A binder for this site on the ribonuclease P protein component has to deal with mixed chemistry: exposed aromatic and aliphatic side chains lie among serines, glutamates and many lysines. Covering the greasy parts means also accommodating polar neighbours that are costly to strip of water. All structures and binding effects here are computed, and none has been tested experimentally.

Target sequence: MLKKENRLTKEKEIENVFKKGKSSFDKTIGVKALPTKRSVSRFCIVISSKVSKKAVIRNKKKRQLREIIRLNLSKLEPGFDFFILGLPRIAGADYHEMEKSLSQHFKRLEVTKSFK

Starting minibinder, 94 residues: MRELIEKYAERHGESEDDVDGVEVVFDMAWDEYQLRKARGEEDDDEDDEDDEDDEEGLMSKHEYRILRRLRNALLELFRKEMPEEYERMRREYQ

Predicted starting complex, target first:
């Protein structure tokens, strides 16, 4: 579970990320990232209804994405707002595939910490 | 709607995966609107800190408001950038 300080919830701020953020999408996960002046990064996660009509399945994917983010938060630059979208292929993806996809997006968006 | 998104992406050099993502946002907002309308729910109120869905299949009111806002922002962009394509799409949705 992500801490409350890492949750992006305000609609105007989420709109800004969607409109102005840099994008990295594949068939499983889409990510938009926008730099901010805040000291922490925040995340909004939405799962496509095309993944499943059952909320329990969509919530499982949300929990898996939150856990991936939580475990990798120390590897990310602080101060970004993220919009994360679970796309239809995520229905068939396991945890490892989702982790790989999300990690590749973070690298492509240049939001991983620059020092090795 | 997809045709409009594709034409916009073509003009701006965006990828097919970006098109898929925008279409998903539109579809989710539309599907959720229809679902809530069928249940007779009106929503213009509460702050919802927990975004867990229940088993009835509805997304949270907060998630719905976000998607609706994103959909409307994109529609406004299309209306300004591609007015003839936007009007054609709008008539088709009636």
């Amino acid at each position: 579970m992500l801490k409350k300080e890492n949750r992006l919830t305000k609609e105007k701020e989420i709109e800004n990320v969607f409109k102005k953020g840099k994008s990295s999408f594949d068939k499983t996960i889409g990510v938009k990232a926008l730099p901010t002046k805040r000291s922490v990064s925040r995340f909004c996660i939405v799962i496509s209804s095309k993944v499943s009509k059952k909320a329990v399945i969509r919530n499982k994917k949300k929990r898996q994405l939150r856990e991936i983010i939580r475990l990798n938060l120390s590897k990310l630059e602080p101060g970004f707002d993220f919009f994360i979208l679970g796309l239809p292929r995520i229905a068939g993806a396991d945890y490892h595939e989702m982790e790989k996809s999300l990690s590749q997006h973070f690298k492509r968006l240049e939001v991983t910490k620059s020092f090795k | 709607m997809r045709e409009l998104i594709e034409k916009y992406a073509e003009r701006h050099g965006e990828s097919e995966d970006d098109v898929d993502g925008v279409e998903v946002v539109f579809d989710m907002a539309w599907d959720e609107y229809q679902l809530r309308k069928a249940r007779g729910e009106e929503d213009d109120d509460e702050d919802d800190e927990d975004d867990e869905d229940d088993e009835e299949g509805l997304m949270s009111k907060h998630e719905y408001r976000i998607l609706r806002r994103l959909r409307n922002a994109l529609l406004e962009l299309f209306r300004k950038e591609m007015p003839e394509e936007y009007e054609r799409m709008r008539r088709e949705y009636q």

In the starting model, the binder's second helix runs past target Phe25, Lys27, Ser48 and Lys50, while its third helix lies against target Glu11, Ile14, Glu15 and Phe18. All mutations are in the binder, and each design is built on, and compared with, the best design so far.

The first design, K80R, leaves computed binding about the same. Neither lysine nor arginine at this third-helix position keeps a steady contact with the target, so the swap has little to act on. Lys80 stays.

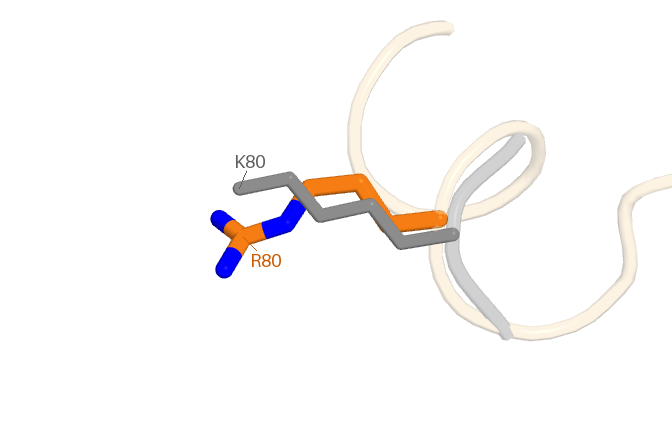
K80R, with the old binder overlaid on the new pose and no target residue near enough to draw; close-ups show old side chains in gray, new ones in orange and target residues in blue. Throughout, dashed lines are the polar contacts of just the one model drawn; the text goes by what most predictions agree on, which may be fewer bonds.

I66R+R69A is predicted to be very harmful. Binder Ile66 originally rests against target Ile14, and binder Arg69 forms a salt bridge with target Glu15. The variant cannot be placed reliably on the target. Putting a charge into a hydrophobic contact and deleting a salt bridge are both plausible causes, and neither mutation is kept.

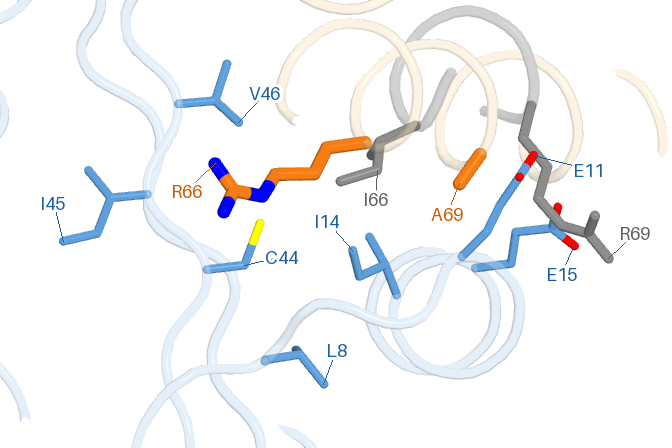
I66R+R69A, with target residues including Glu11, Ile14, Glu15 and Val46.

With D18Y, the modelled interface improves greatly. Asp18, in the binder's second helix, only grazes target Ser23, whereas tyrosine lies against both Ser23 and Phe25. The ring probably covers this exposed strand surface as a short carboxylate cannot. Binder Leu77 also gains contact with target Lys19, although some packing around target Val46 is lost. This becomes the best design so far.

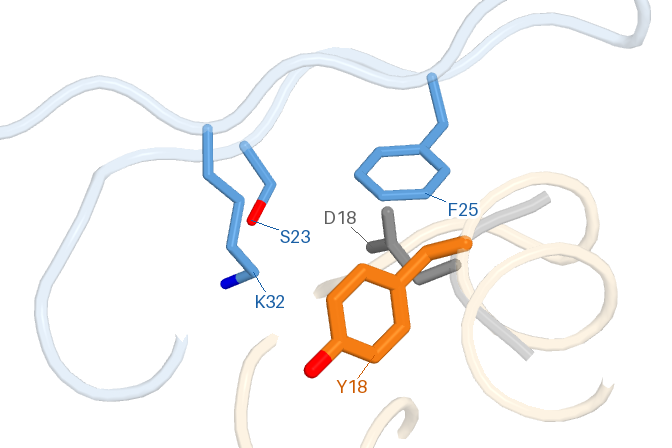
D18Y beside target Ser23, Phe25 and Lys32.

D51Y+G57E, in the binder's long acidic loop, ranks about level and is set aside. Tyr51 just brushes target Thr9, where aspartate had no lasting partner, and position 57 trades a glancing contact with target Lys53 for one with Ala55. Neither new side chain appears to engage enough surface to matter.

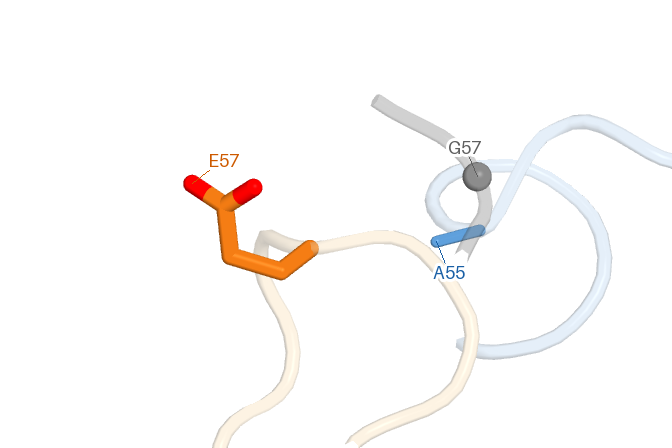
G57E near target Ala55, with the old binder overlaid on the new pose.

D27G is predicted to be harmless, with no gain either. It removes the second helix's salt bridge to target Lys50, while another appears between binder Glu49 and target Lys10. The two may offset each other, or the original may be worth little, as is common for exposed ion pairs. The binder keeps Asp27.

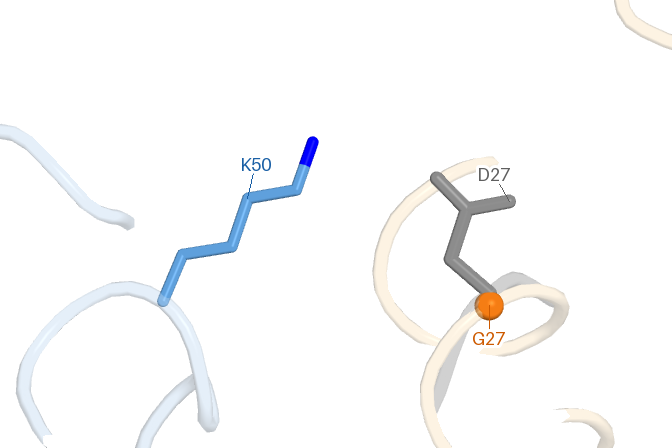
D27G next to target Lys50.

Computed binding hardly moves with G57L. The loop glycine only skims target Lys53, and leucine finds no stable partner, so its added hydrophobic surface seems to go unused. It is not carried forward.

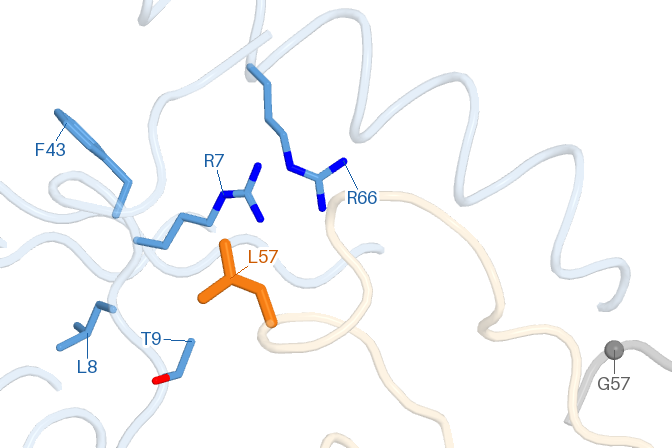
G57L with target Arg7, Leu8, Thr9, Phe43 and Arg66, the old binder overlaid on the new pose.

Y18F+G57E also ranks about the same, leaving the D18Y design in place. Binder Phe18 covers target Ser23 and Phe25 just as tyrosine does, and Glu57 in the loop holds on to nothing. This suggests that the ring is the useful part at position 18 and the hydroxyl is dispensable.

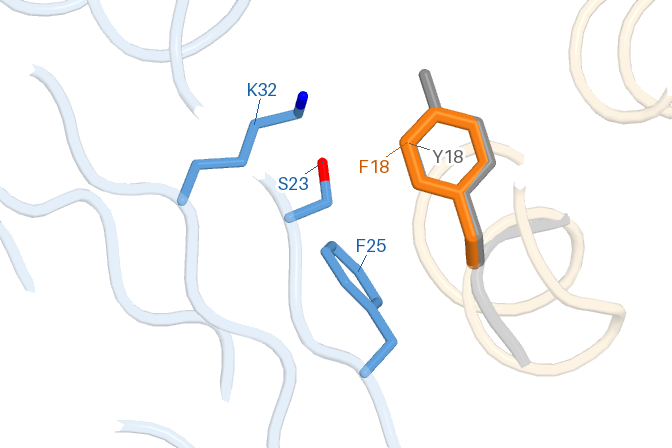
Y18F beside target Ser23, Phe25 and Lys32.

The modelled interface deteriorates with D51M+I66W. Binder position 51, previously unengaged, gains a backbone hydrogen bond to target Asn59, and Trp66 reaches beyond target Ile14 to Glu11, Cys44, Val46 and Phe83. However, binder Arg69 and Leu70 both lose packing against target Glu15, and Leu70 also leaves Ile14. The bulky indole may gain its contacts by unseating its neighbours on the helix. The pair is dropped.

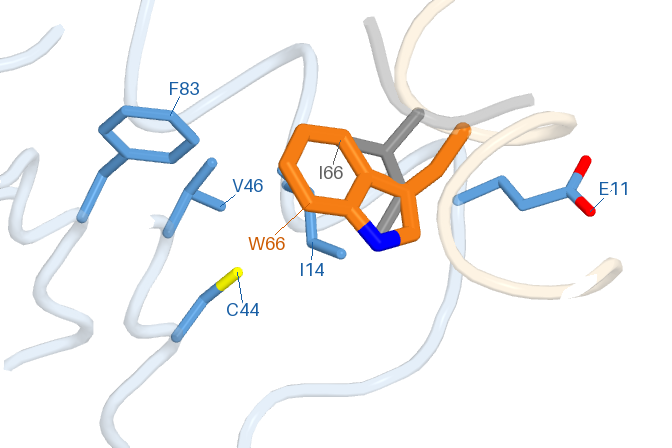
I66W among target Glu11, Ile14, Cys44, Val46 and Phe83.

I66E+A73M ranks far lower and is also discarded. Before the change, binder Ile66 meets target Ile14, and the small Ala73 fits against target Glu15 and Lys19. Afterwards there is no trustworthy pose to inspect. A carboxylate would suit the hydrophobic patch poorly, and methionine may be too long for its space, but both explanations are inferences.

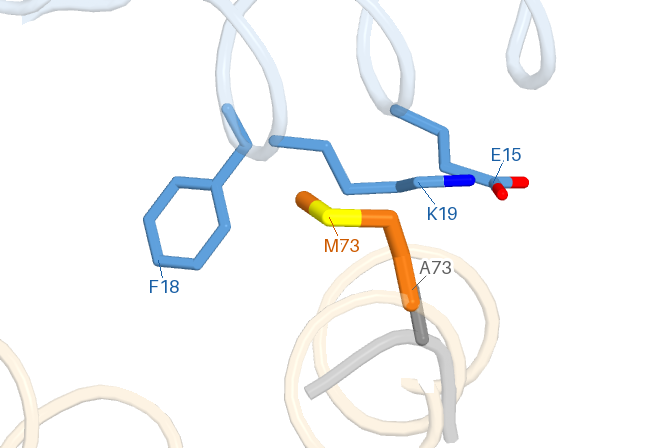
A73M near target Glu15, Phe18 and Lys19, with the variant overlaid on the earlier design's pose.

R69L+L70F makes little difference to predicted binding. Binder Leu69 gives up arginine's salt bridge to target Glu15 and touches Glu11 and Phe18. Binder Phe70 keeps target Phe18 and Phe83 but exchanges Ile14 and Glu15 for Lys32. New packing may roughly repay the lost polar contacts, and the pair is not adopted.

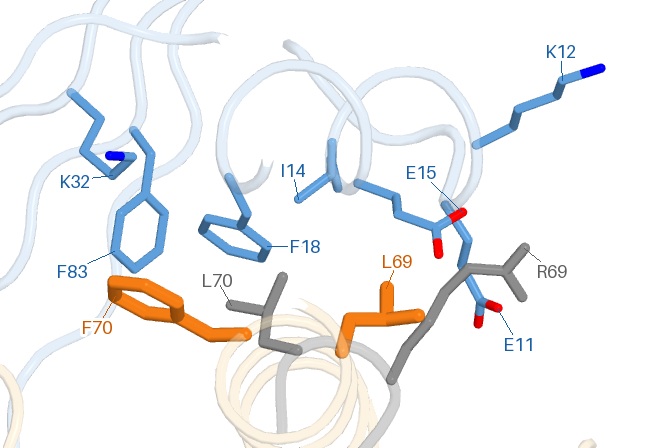
R69L+L70F, with target residues including Glu11, Glu15, Phe18, Lys32 and Phe83.

V25I+M28D, in the second helix, is predicted to boost binding. Isoleucine keeps valine's contact with target Phe18 and extends to Leu85. Where binder Met28 simply leans on target Ser48, aspartate hydrogen bonds to Ser48 and Ser49, including the Ser49 backbone. Hydroxyls and backbone amides are natural partners for a carboxylate. The salt bridge to target Lys50 also passes from binder Asp27 to Asp31. Either mutation could be responsible, and both join D18Y in the best design so far.

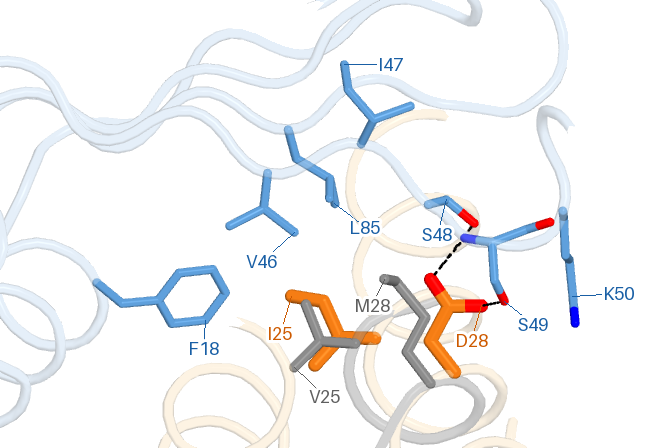
V25I+M28D, with target residues including Phe18, Ser48, Ser49 and Leu85.

Computed binding goes down sharply with E14D+I66F. Shortening binder Glu14, in a loop, costs its hydrogen bond to target Ser23. Binder Phe66 spreads from target Ile14 onto Cys44, Val46 and Phe83, while binder Arg69 loses its packing with target Lys12. As with tryptophan, a ring here may disturb how the helix sits, though the lost hydrogen bond could matter too. Neither change is retained.

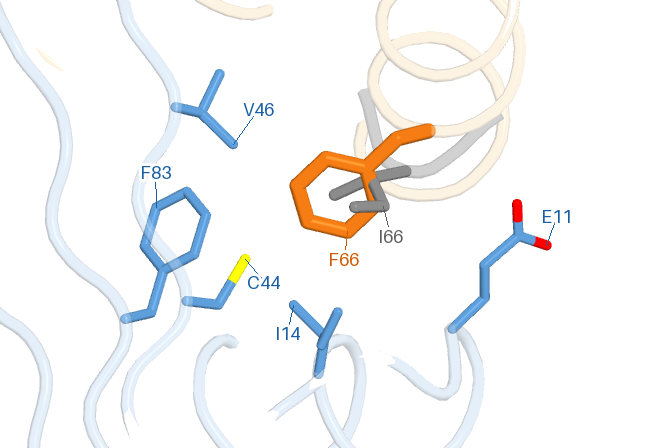
I66F among target Glu11, Ile14, Cys44, Val46 and Phe83.

E32Q+L74M ranks higher. Binder Glu32 has no steady partner and glutamine only brushes target Ser49, while binder Met74 sits on target Phe18 as leucine did. These contacts do not really explain the gain. It may be indirect, since in the binder loop Gly57 gains a backbone hydrogen bond with target Lys53 and Met59 settles against target Ser49. Both mutations are carried forward.

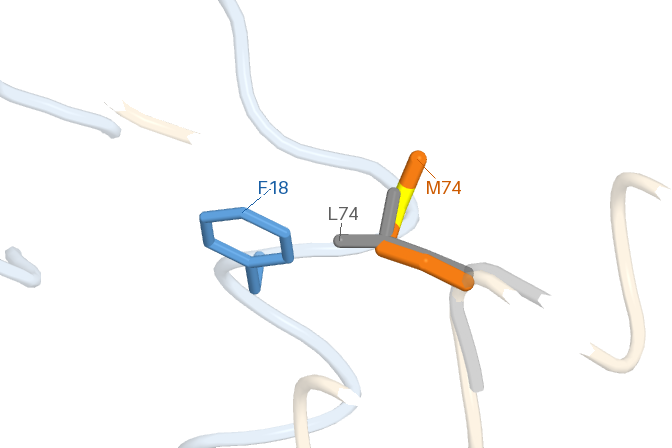
L74M against target Phe18.

D20Y+D28Y is predicted to diminish binding, so both aspartates stay. Binder Tyr20 trades a salt bridge with target Lys27 for contact with Pro88. Binder Tyr28 lies against target Ser48, Lys50 and Leu85 and bonds to the Gly86 backbone, but loses aspartate's hydrogen bonds to the serines. The added packing apparently fails to replace well-matched acids on this lysine-rich surface.

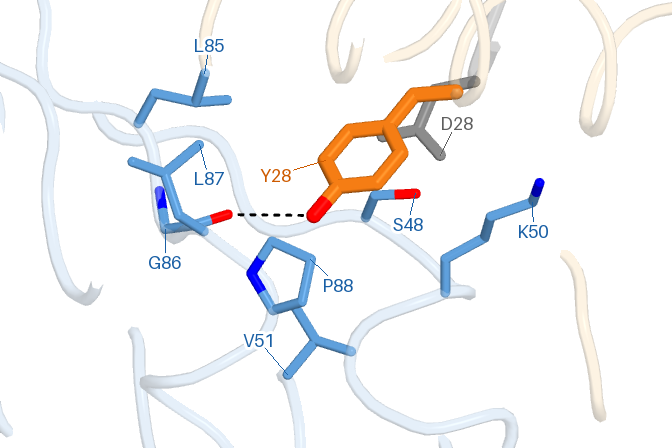
D28Y, with target residues including Ser48, Lys50, Leu85 and Gly86.

With D53N+G57Y, the ranking is essentially unchanged. Binder residue 53 grazes target Ala55 either way. Binder Tyr57 preserves the backbone bond to target Lys53 and adds packing against Ser49 and Lys53, but such contacts may be worth little in a loop that is probably flexible. The pair is left out.

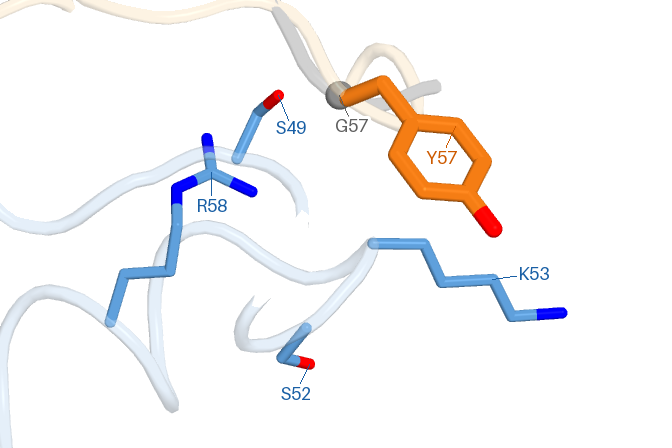
G57Y near target Ser49, Ser52, Lys53 and Arg58.

L70M+M74F is predicted to be harmful. Binder Met70 retains target Phe18 and Phe83 but lets go of Ile14 and Glu15, while binder Phe74 leaves target Phe18 and scarcely reaches Lys32. Together they seem to loosen the third helix's cover of the hydrophobic patch, and they are not kept.

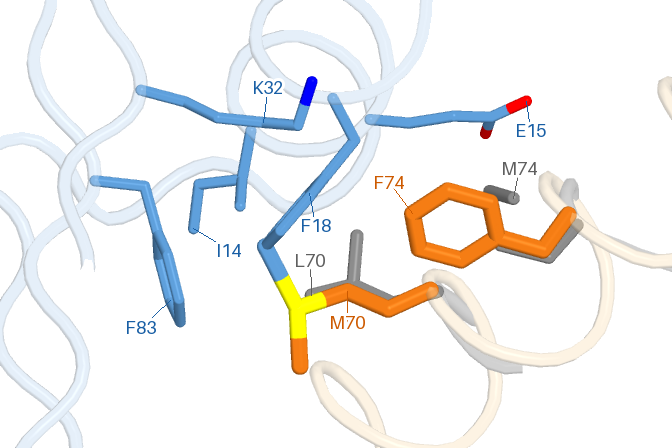
L70M+M74F with target Ile14, Glu15, Phe18, Lys32 and Phe83.

The best design overall is D18Y+V25I+M28D+E32Q+L74M, which ranks far above the start and has a confidently predicted interface.

Its sequence: MRELIEKYAERHGESEDYVDGVEVIFDDAWDQYQLRKARGEEDDDEDDEDDEDDEEGLMSKHEYRILRRLRNAMLELFRKEMPEEYERMRREYQ

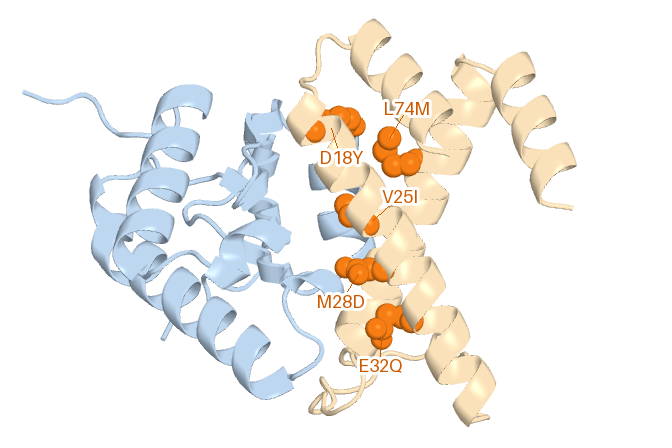
The final complex, with the target in pale blue, the binder in pale orange and side chains that differ from the start as orange spheres.

For this target, the predictions favor an aromatic ring at binder position 18, tyrosine or phenylalanine, over target Phe25. They also favor moderately sized hydrophobic side chains (binder Ile25, Ile66, Leu70 and Met74) across target Ile14, Phe18, Phe83 and Leu85. Around that core, the preferred model has matched polar partners: binder Asp28 for target Ser48 and Ser49, binder Glu14 for target Ser23, and acids facing target Lys27 and Lys50. Binder positions 27, 57 and 80 tolerate the changes tried without rewarding them.

The predictions argue against charged or aromatic residues at binder position 66, tyrosines replacing the acids at 20 and 28, and methionine at 70 combined with phenylalanine at 74. Each of those warnings comes from paired mutations, but position 66 is the most consistent, since every design that replaces its isoleucine ranks lower.